A walk through the design of a minibinder against an M48 peptidase

The most distinctive feature of this target site is a glutamate set between two histidines on a helix, part of the HExxH motif by which metallopeptidases of this kind hold their catalytic zinc. The target is a Peptidase M48 domain-containing protein from an Acidobacteriota bacterium, and the binder is a minibinder of 92 residues.

Target sequence: MNRKIFPICLPFFLALTAAAAQSAQAPLPDEAQTIQAIADEFAARLEIAAQVSVQVVDQDKRLVSVRRSQERKDLFLLCFDHNFLTALSDEEMRAAIAHEFGHIWIFTHHPFLQTEALANRTAMQLVSQESLEKIYEKVVQFGGKKQELRSD
Starting binder sequence: QSKFSENGGQGEGFPPYTEAEDRLLLKAQKVLEKYLDREVDYDELEEDIKSIAYEASEEMDEEIDEETEKEVLELVKEKIKEYKKLQKKKRQ

Modelled complex:
């Protein structure tokens, strides 16, 4: 006479690791959300598969910059100096973002060398040459290097 | 790592290269494209880089030193190798 008794398995906590990660993230500030929306638009228009994450920081001499994440090769970090950002018109803000997306396009396409001319030519798929000239002038007002806009 | 493989930016320290160096990189892109679908003659490639460095220097009225020429030559070699490796991988 053999009775098989199955032990009752208690349900696991599959606690929340994804939900906890999501709930631990604070909403982006309004200005970063605005930039993120523009970045998402530009990524779609240039068909860039990589993610672009936006940061706004209190002080950054680079004014606006982009770098590939060391942790994830499909992630780019787009960073704005807060004071520079608040001095931009909507047109100038879009142009600054578009220029950095020119560099992101080059980072994600082979075999292209990083040049300002190619970055600007790519950015002009998104914004006008006049808008890019305005951001070049704005950069000088904030202590950046005076440069001629190249696109050819 | 070379200054020519750096990040994008618009303020202090960006671009990390001069206008003549940017012009050289633009010309180097055309040189690189010349070699993508053929075997590379590295002596010819080196002469091409020297030639475009002279052109860029003259156009921008700015000297381009020999170390910069060598960095651009190595960058172009790397891009050609990466491209050919990707093409071989696609055929497999």
């Amino acid at each position: 006479m053999n009775r098989k008794i199955f032990p009752i398995c208690l349900p696991f906590f599959l606690a929340l690791t994804a939900a906890a990660a999501q709930s631990a993230q604070a909403p982006l500030p309004d200005e970063a959300q605005t930039i993120q929306a523009i970045a998402d638009e530009f990524a779609a228009r240039l068909e860039i598969a990589a993610q672009v994450s936006v940061q706004v920081v209190d002080q950054d001499k680079r004014l606006v910059s982009v770098r590939r994440s060391q942790e994830r090769k499909d992630l780019f970090l787009l960073c704005f100096d807060h004071n520079f950002l608040t001095a931009l018109s909507d047109e100038e803000m879009r142009a600054a973002i578009a220029h950095e997306f020119g560099h992101i396009w080059i980072f994600t396409h082979h075999p292209f060398l990083q040049t300002e001319a190619l970055a600007n030519r790519t950015a002009m798929q998104l914004v006008s040459q006049e808008s890019l000239e305005k951001i070049y002038e704005k950069v000088v007002q904030f202590g950046g290097k005076k440069q001629e806009l190249r696109s050819d | 790592q070379s200054k020519f493989s750096e990040n994008g930016g618009q303020g202090e320290g960006f671009p990390p290269y001069t206008e003549a160096e940017d012009r050289l990189l633009l010309k180097a892109q055309k040189v690189l494209e010349k070699y993508l679908d053929r075997e590379v003659d590295y002596d010819e490639l080196e002469e091409d880089i020297k030639s475009i460095a002279y052109e860029a220097s003259e156009e921008m009225d700015e000297e381009i030193d020999e170390e910069t020429e060598k960095e651009v030559l190595e960058l172009v070699k790397e891009k050609i190798k990466e491209y050919k490796k990707l093409q071989k991988k696609k055929r497999q």

The glutamate is E100, and its neighbors are H99 and H103. Beside them runs a strand, V64 to R68, and further along comes a loop, H110 to T115. The starting binder meets the site in two ways. Its N-terminal loop, residues 6 to 17, pairs backbone to backbone with the strand and reaches E100 through Q10. Its first and third helices cover the target's loop around P111 and L113. The structures and the outcomes below are all model predictions; nothing has been tested at the bench. Each round compares a variant with the parent sequence, meaning the best design so far, and the starting binder is the first parent.

Round 1. The substitutions are N to S at position 7 and F to I at position 14, both in the loop, and E to R at position 19, at the start of helix 1. The variant carrying all three is predicted to be a weaker binder than the parent sequence. In the parent, N7 lightly touches the target's V66, R67, R68 and F107, F14 packs against R62, and E19 grazes Q147, E148 and R150. In the variant, S7 and R19 hold no steady contact, and I14 packs against V139 instead as the whole pose shifts. Arginine at 19 puts positive charge near the target's R150, which may contribute, but the three changes cannot be separated. The starting binder remains the parent.

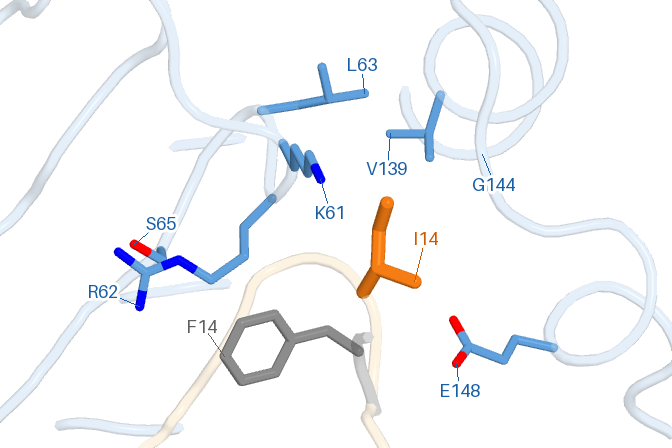
F to I at position 14, with the old side chain in gray, the new one in orange and target residues including R62 and V139 in blue. Only one of the repeated predictions is pictured each time, with dashes for its possible hydrogen bonds; some don't hold up in repeat predictions, and the text doesn't count them.

Round 2. Here E becomes N at position 12 and P becomes A at position 15, both in the loop, and L becomes F at position 26 in helix 1. Applied together, they are predicted to yield a binder equivalent to the parent sequence. E12 pairs through its backbone with the target's K61 and packs on it; N12 gives that up for light touches along R62 to R67. A15 only grazes Q147, where P15 had packed on both E116 and Q147. F26 keeps the contact with A117 and adds D152, and the binder's F14 gains I135 and Y136 as the pose shifts. The added aromatic contacts may offset what the loop loses. The parent is unchanged.

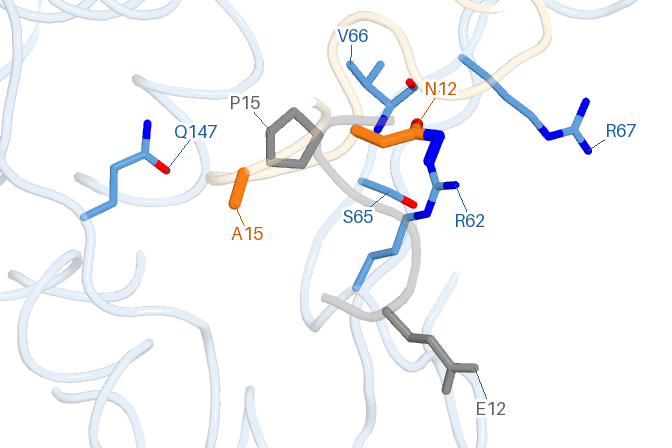
E to N at position 12 and P to A at position 15, beside target residues R62, V66 and Q147.

Round 3. The changes are N to E at position 7 in the loop, and R to I at position 23 and L to V at position 25 in helix 1. For the binder carrying them, association with the target is predicted to be on par with the parent sequence. E7 touches the target as loosely as N7 did. R23 sits near the target's R150, two like charges together; I23 removes that clash and packs on R150. V25 packs on L113 and T115, which L25 only brushed, and the binder's Y17 gains packing on E116. These contacts look like improvements, yet they do not explain why the prediction stays level. The parent carries on unaltered.

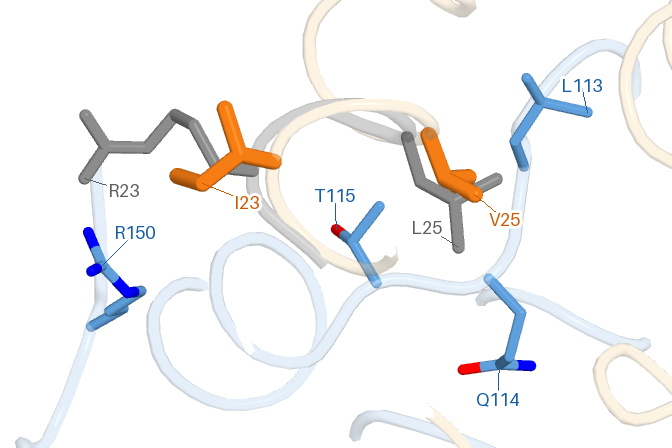
R to I at position 23 and L to V at position 25, near target residues L113, T115 and R150.

Round 4. Two helix 1 residues change: Q to L at position 29 and L to F at position 32. This variant is predicted to be a far weaker binder than the parent sequence. The side chain of Q29 hydrogen-bonds to the target's backbone at P111 and L113 and packs on F112, while L32 packs on P111 and L113. With both replaced, the model cannot settle on a reliable placement, so no new contacts can be read. Leucine cannot make the hydrogen bonds of glutamine, a likely part of the loss, though the share due to F32 is unknown. The parent stays.

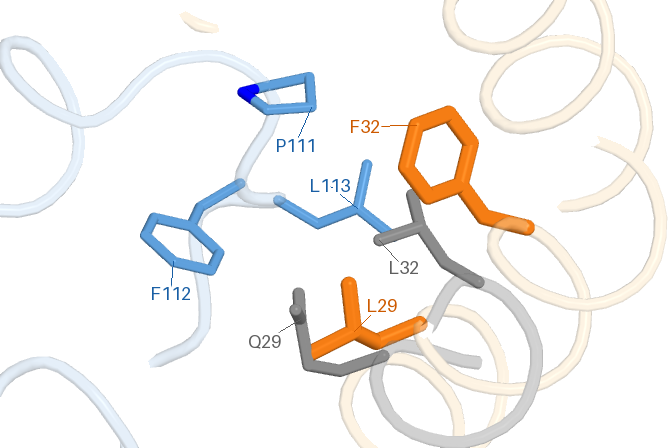
Q to L at position 29 and L to F at position 32, facing target residues P111, F112 and L113.

Round 5. A single loop substitution, Q to N at position 10, is tried alone. Applied to this binder, it is predicted to yield a binder about equal to the parent sequence. Q10 pairs by backbone with the target's V64, packs on V64 and H99, and hydrogen-bonds to E100 and to the backbone of A96. N10 keeps the bond to E100, bonds through its side chain to the backbone of V64, and packs on S65. The pose shifts: the binder's F14 reaches Y136, Y17 and E19 pick up Q147, and K79 lets go of L113. Both side chains end in the same polar amide, which probably explains the tolerance. The parent keeps Q10.

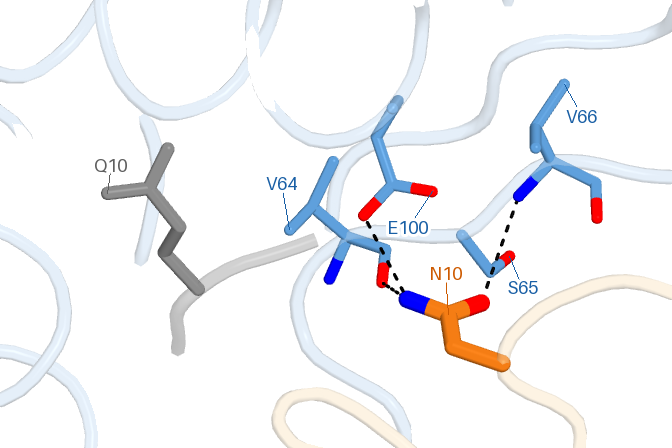
Q to N at position 10, with target residues V64, S65 and E100.

Round 6. In helix 1, L becomes H at position 26 and A becomes P at position 28. For this binder, association with the target is predicted to be strongly disfavored relative to the parent sequence. L26 packs on the target's A117 and A28 brushes L113; after the change the model finds no placement it trusts. Proline inside a helix tends to disrupt it, so P28 is a reasonable suspect, but H26 came with it and neither is isolated. Both are dropped.

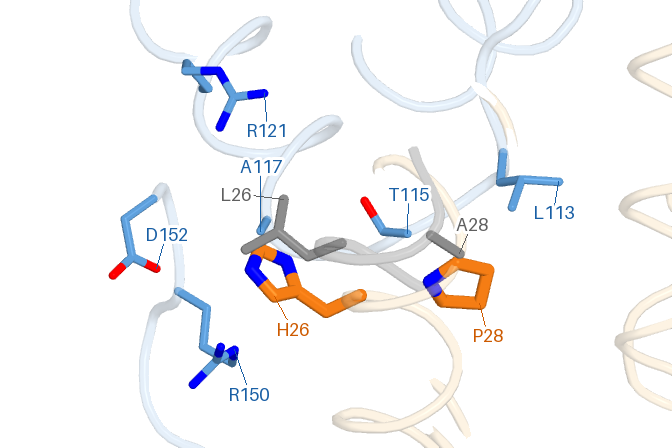
L to H at position 26 and A to P at position 28, near target residues L113, T115 and A117.

Round 7. Helix 1 changes again, with L to P at position 25 and L to D at position 32. The variant is predicted to be a much weaker binder than the parent sequence. L25 only skims the target's L113, Q114 and T115, whereas L32 packs firmly on P111 and L113. Once more the model offers no dependable pose. A charged aspartate is a poor replacement for a leucine packed on nonpolar residues, and proline may disturb the helix; the two effects cannot be told apart. The starting binder is still the parent.

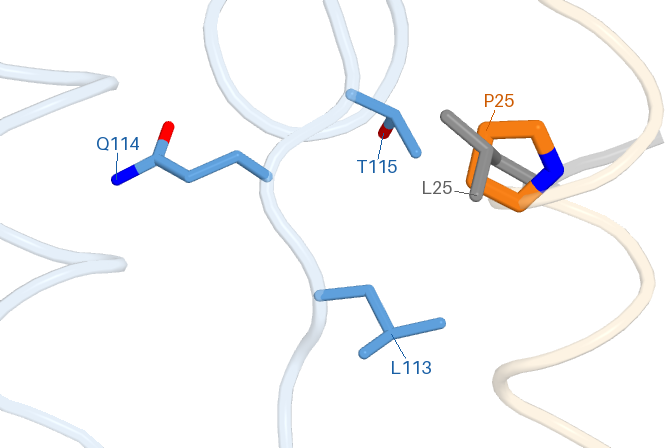
L to P at position 25, with target residues L113, Q114 and T115.

Round 8. The substitutions are E to L at position 12 in the loop and K to I at position 79 in helix 3. Applied to this binder, they are predicted to yield a tighter binder of the target. E12 had paired with and packed on the target's K61. L12 instead pairs by backbone with V64, packs among V64, A96, H99, Y136 and V139, and makes a backbone hydrogen bond to E100. I79 packs on P111 as well as L113, where K79 had only L113. The pose shifts, so that the binder's E6 pairs with R68 and N7 bonds to the backbone of R68 and packs on Q70, while P15 loses E116. Leucine and isoleucine both suit the mostly nonpolar surfaces they meet, a plausible reason for the gain, though its split is unknown. Both changes are kept, and this variant is the new parent.

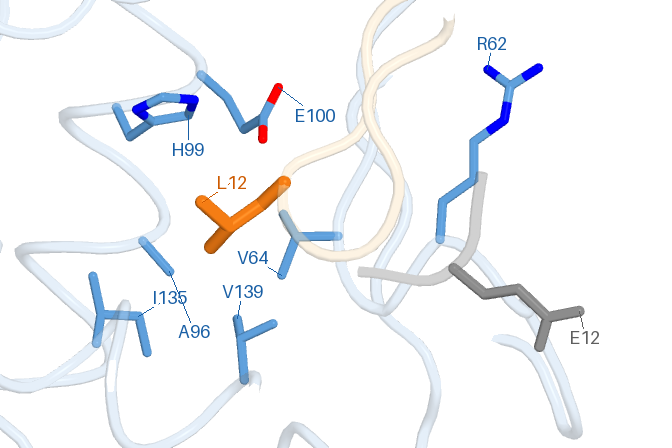
E to L at position 12, with target residues V64, A96, H99, E100 and V139.

Round 9. Now L becomes V at position 25 and L becomes A at position 26, both in helix 1, and E becomes D at position 82 in helix 3. For this binder, association with the target is predicted to be disfavored relative to the parent sequence. V25 gains packing on the target's L113 and T115, and D82 packs on H110, which E82 did not reach. The binder's D22 also forms a salt bridge with R150, and Y83 adds H110. Against this, A26 barely meets T115, on which L26 had packed, N7 loses its bond to the backbone of R68, and I79 loses L113. Alanine's small side chain may leave too little contact at 26, but the trio was tested only together. The parent from round 8 stands.

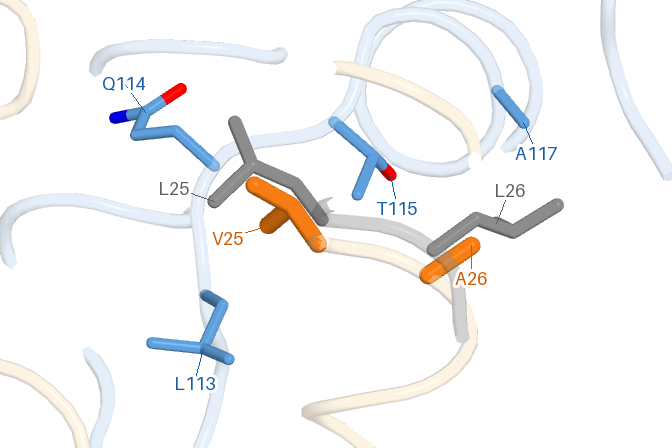
L to V at position 25 and L to A at position 26, near target residues L113, T115 and A117.

Round 10. One residue of helix 3 changes, E to K at position 82. This variant is predicted to be no different from the parent sequence in binding. E82 has no steady contact with the target; K82 packs on H110, and the binder's D22 gains a salt bridge with R150. The position lies at the margin of the interface, so its side chain probably matters little here. The parent keeps E82.

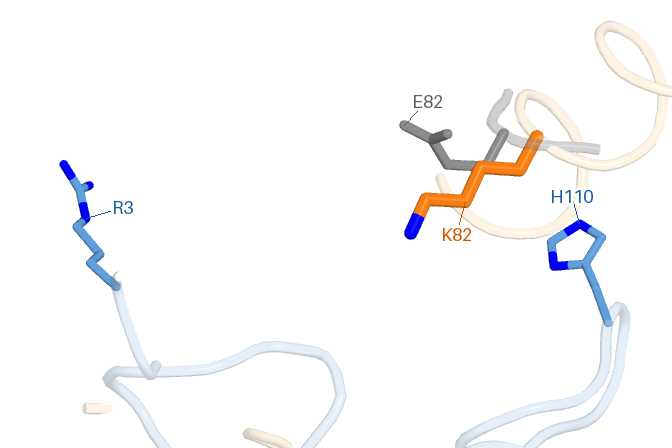
E to K at position 82, with target residues R3 and H110.

Round 11. Three helix 1 residues change: E to I at position 19, R to Y at position 23 and L to M at position 36. Together they are predicted to yield a far looser binder than the parent sequence. E19 lightly touches the target's K146, Q147 and R150, and I19 touches only R150. Y23 removes the like charge near R150 but makes little contact of its own, and M36 packs on P111 just as L36 did. Losing a negative charge beside K146 and R150 may hurt, yet these small changes do not account for so large a drop. None is carried forward.

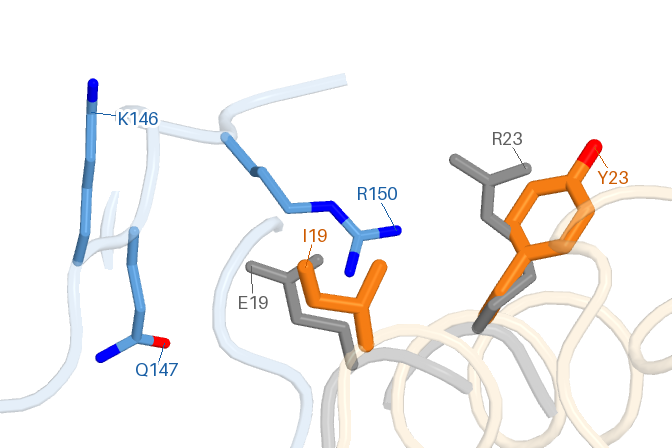
E to I at position 19 and R to Y at position 23, near target residues K146, Q147 and R150.

Round 12. In the loop, G becomes P at position 9, with nothing else altered. For the binder carrying it, association with the target is predicted to be favored over the parent sequence. G9 only brushes the target's R62, V66 and R67, while P9 packs on R62 and R67. The binder's N7 gains a hydrogen bond to R68, but E6 loses its backbone pairing, packing and salt bridge with that same residue. Proline offers a side chain where glycine has none, and that extra surface probably helps. P9 is kept, and the variant becomes the parent.

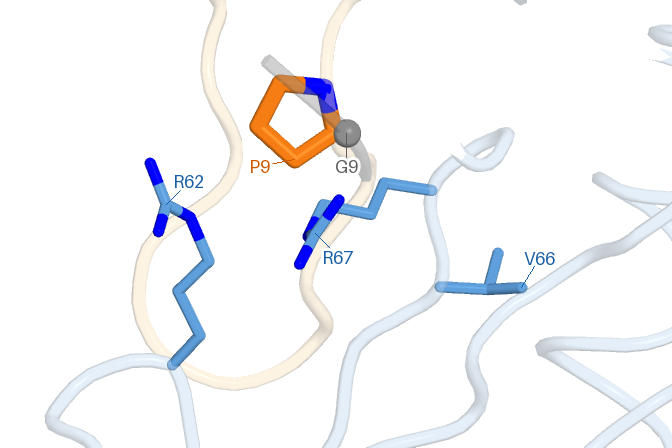
G to P at position 9, with target residues R62, V66 and R67.

Round 13. Two loop residues change, L to K at position 12 and Y to F at position 17. The variant is predicted to be a weaker binder than the parent sequence. In this parent, L12 pairs by backbone with the target's R62 and V64 and packs on V64, H99, I135, Y136 and V139. K12 leaves all of that and packs only on F107. F17 remains as loosely placed as Y17. The pose shifts: the binder's E6 regains its salt bridge with R68, but N7 loses R68, P9 loses R62 and Q10 loses its pairing with V66. A charged lysine is probably ill suited to the nonpolar pocket that L12 fills, though F17 was changed too. L12 and Y17 both remain.

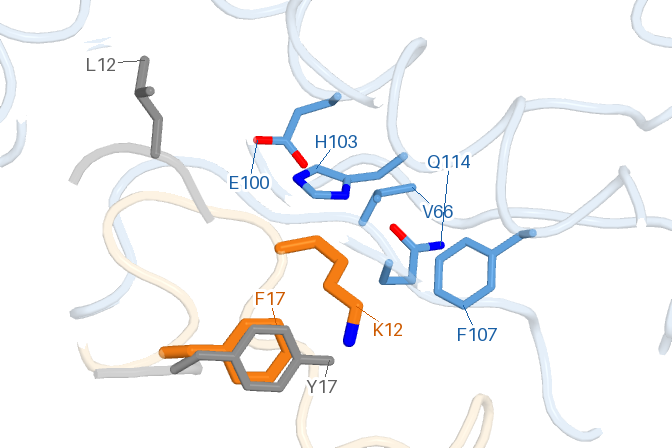
L to K at position 12 and Y to F at position 17, near target residues E100, H103, F107 and Q114.

Round 14. The loop takes three substitutions: Q to W at position 10, P to N at position 15 and Y to L at position 17. Applied together, they are predicted to yield a much looser binder than the parent sequence. W10 repeats the contacts of Q10, pairing with the target's V66 and packing on H103, F107 and Q114. N15 only grazes E116 and Q147, where P15 packed on Q147, and L17 keeps a light touch on K145 but not Q114. Elsewhere the binder's N7 pairs with R68 by backbone, L12 adds A96 and F14 loses K61. These contacts do not explain the size of the loss. The parent is unchanged.

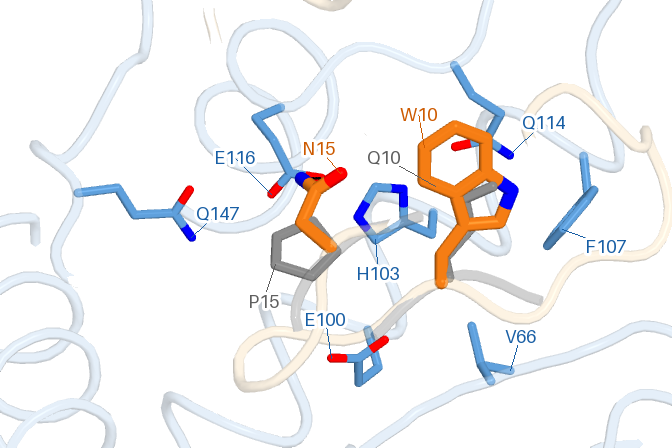
Q to W at position 10 and P to N at position 15, with target residues V66, H103, F107 and Q147.

Round 15. A lone helix 3 substitution puts K in place of I at position 79. For this binder, association with the target is predicted to be disfavored relative to the parent sequence. I79 packs on the target's P111, and K79 packs on L113 instead. The binder's L12 gains a backbone hydrogen bond to E100 and F14 gains R62, while N7 loses its bond to R68. A charged side chain is probably the poorer partner for this nonpolar patch. Because it stands alone, this round supports I79 as a real contributor to the predicted gain of round 8. I79 is retained.

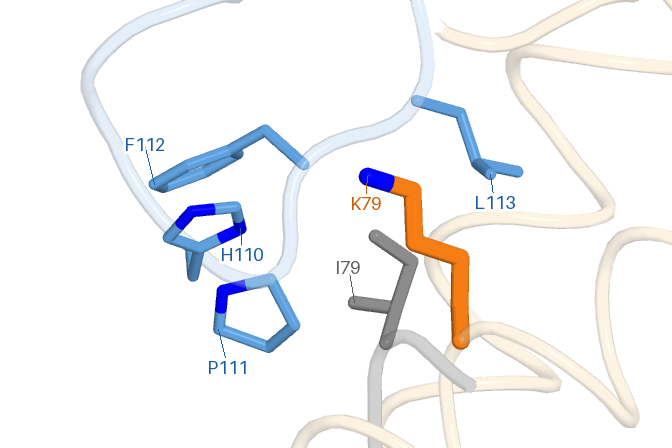
I to K at position 79, facing target residues P111 and L113.

Round 16. The substitutions are G to V at position 8 and P to G at position 15 in the loop, and Y to W at position 83 in helix 3. This variant is predicted to be a far stronger binder than the parent sequence. W83 packs on both H110 and P111 of the target, where Y83 had only P111. G15 makes a backbone hydrogen bond to R62 in place of P15's packing on Q147, and V8 touches V66 and R67 only lightly. The binder's E6 recovers its pairing, packing and salt bridge with R68, while N7 loses R68, P9 loses R62 and L12 loses its pairing with V64. The larger aromatic surface of tryptophan may well help, but no single change can claim the gain. All three are adopted.

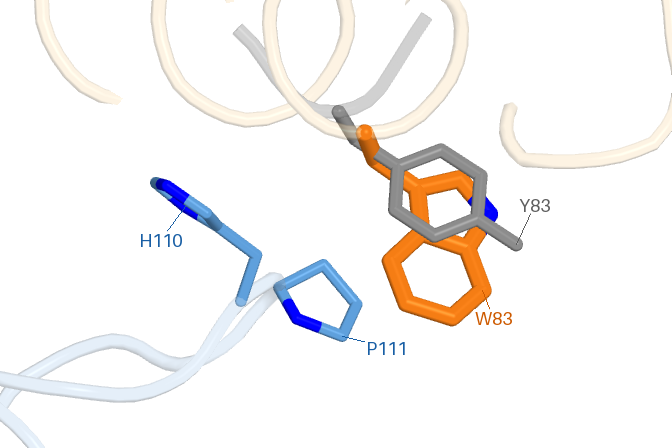
Y to W at position 83, with target residues H110 and P111.

The variant from round 16 is the best design overall, predicted to bind far more strongly than the starting binder. It differs from the start by V8, P9, L12, G15, I79 and W83, and the model places its interface with confidence.

Final binder sequence: QSKFSENVPQGLGFGPYTEAEDRLLLKAQKVLEKYLDREVDYDELEEDIKSIAYEASEEMDEEIDEETEKEVLELVKEIIKEWKKLQKKKRQ

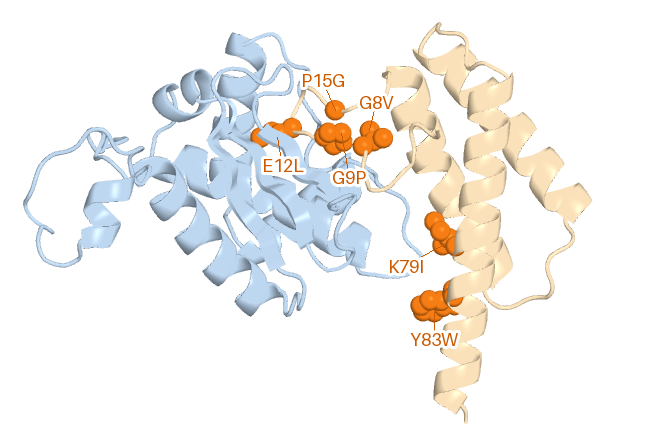
The whole final complex, with the target in pale blue, the binder in pale orange and the side chains that differ from the start as orange spheres.

What does this target want from a binder? The predictions favor a loop that lies along the strand from V64 to R68 and puts a nonpolar side chain into the pocket formed by V64, A96, H99, I135, Y136 and V139. Position 12 does this with leucine; lysine there came with a predicted loss, though alongside another change. Next to it, proline at 9 is favored on its own evidence. Position 10 accepts glutamine or asparagine, both polar amides, and F14 is worth keeping for its broad contacts near R62 and V139.

On the helical side, the surface around H110, P111 and L113 favors nonpolar and aromatic partners: isoleucine over lysine at 79, leucine at 32 and, less certainly, tryptophan at 83. Glutamine at 29 looks valuable for its bonds to the target's backbone, though it was never tested alone. Near K145, K146 and R150, acidic residues such as E19 and D22 fit the target's positive charge, and both variants that removed E19 were predicted to be weaker, always in company.

The predictions advise against proline within helix 1 and against charge at positions that face nonpolar residues, with the caution that several of these warnings come from combined changes. Position 82 seems free to vary. Finally, a new contact is not a gain in itself: several rounds added contacts while the predicted binding stayed level or fell.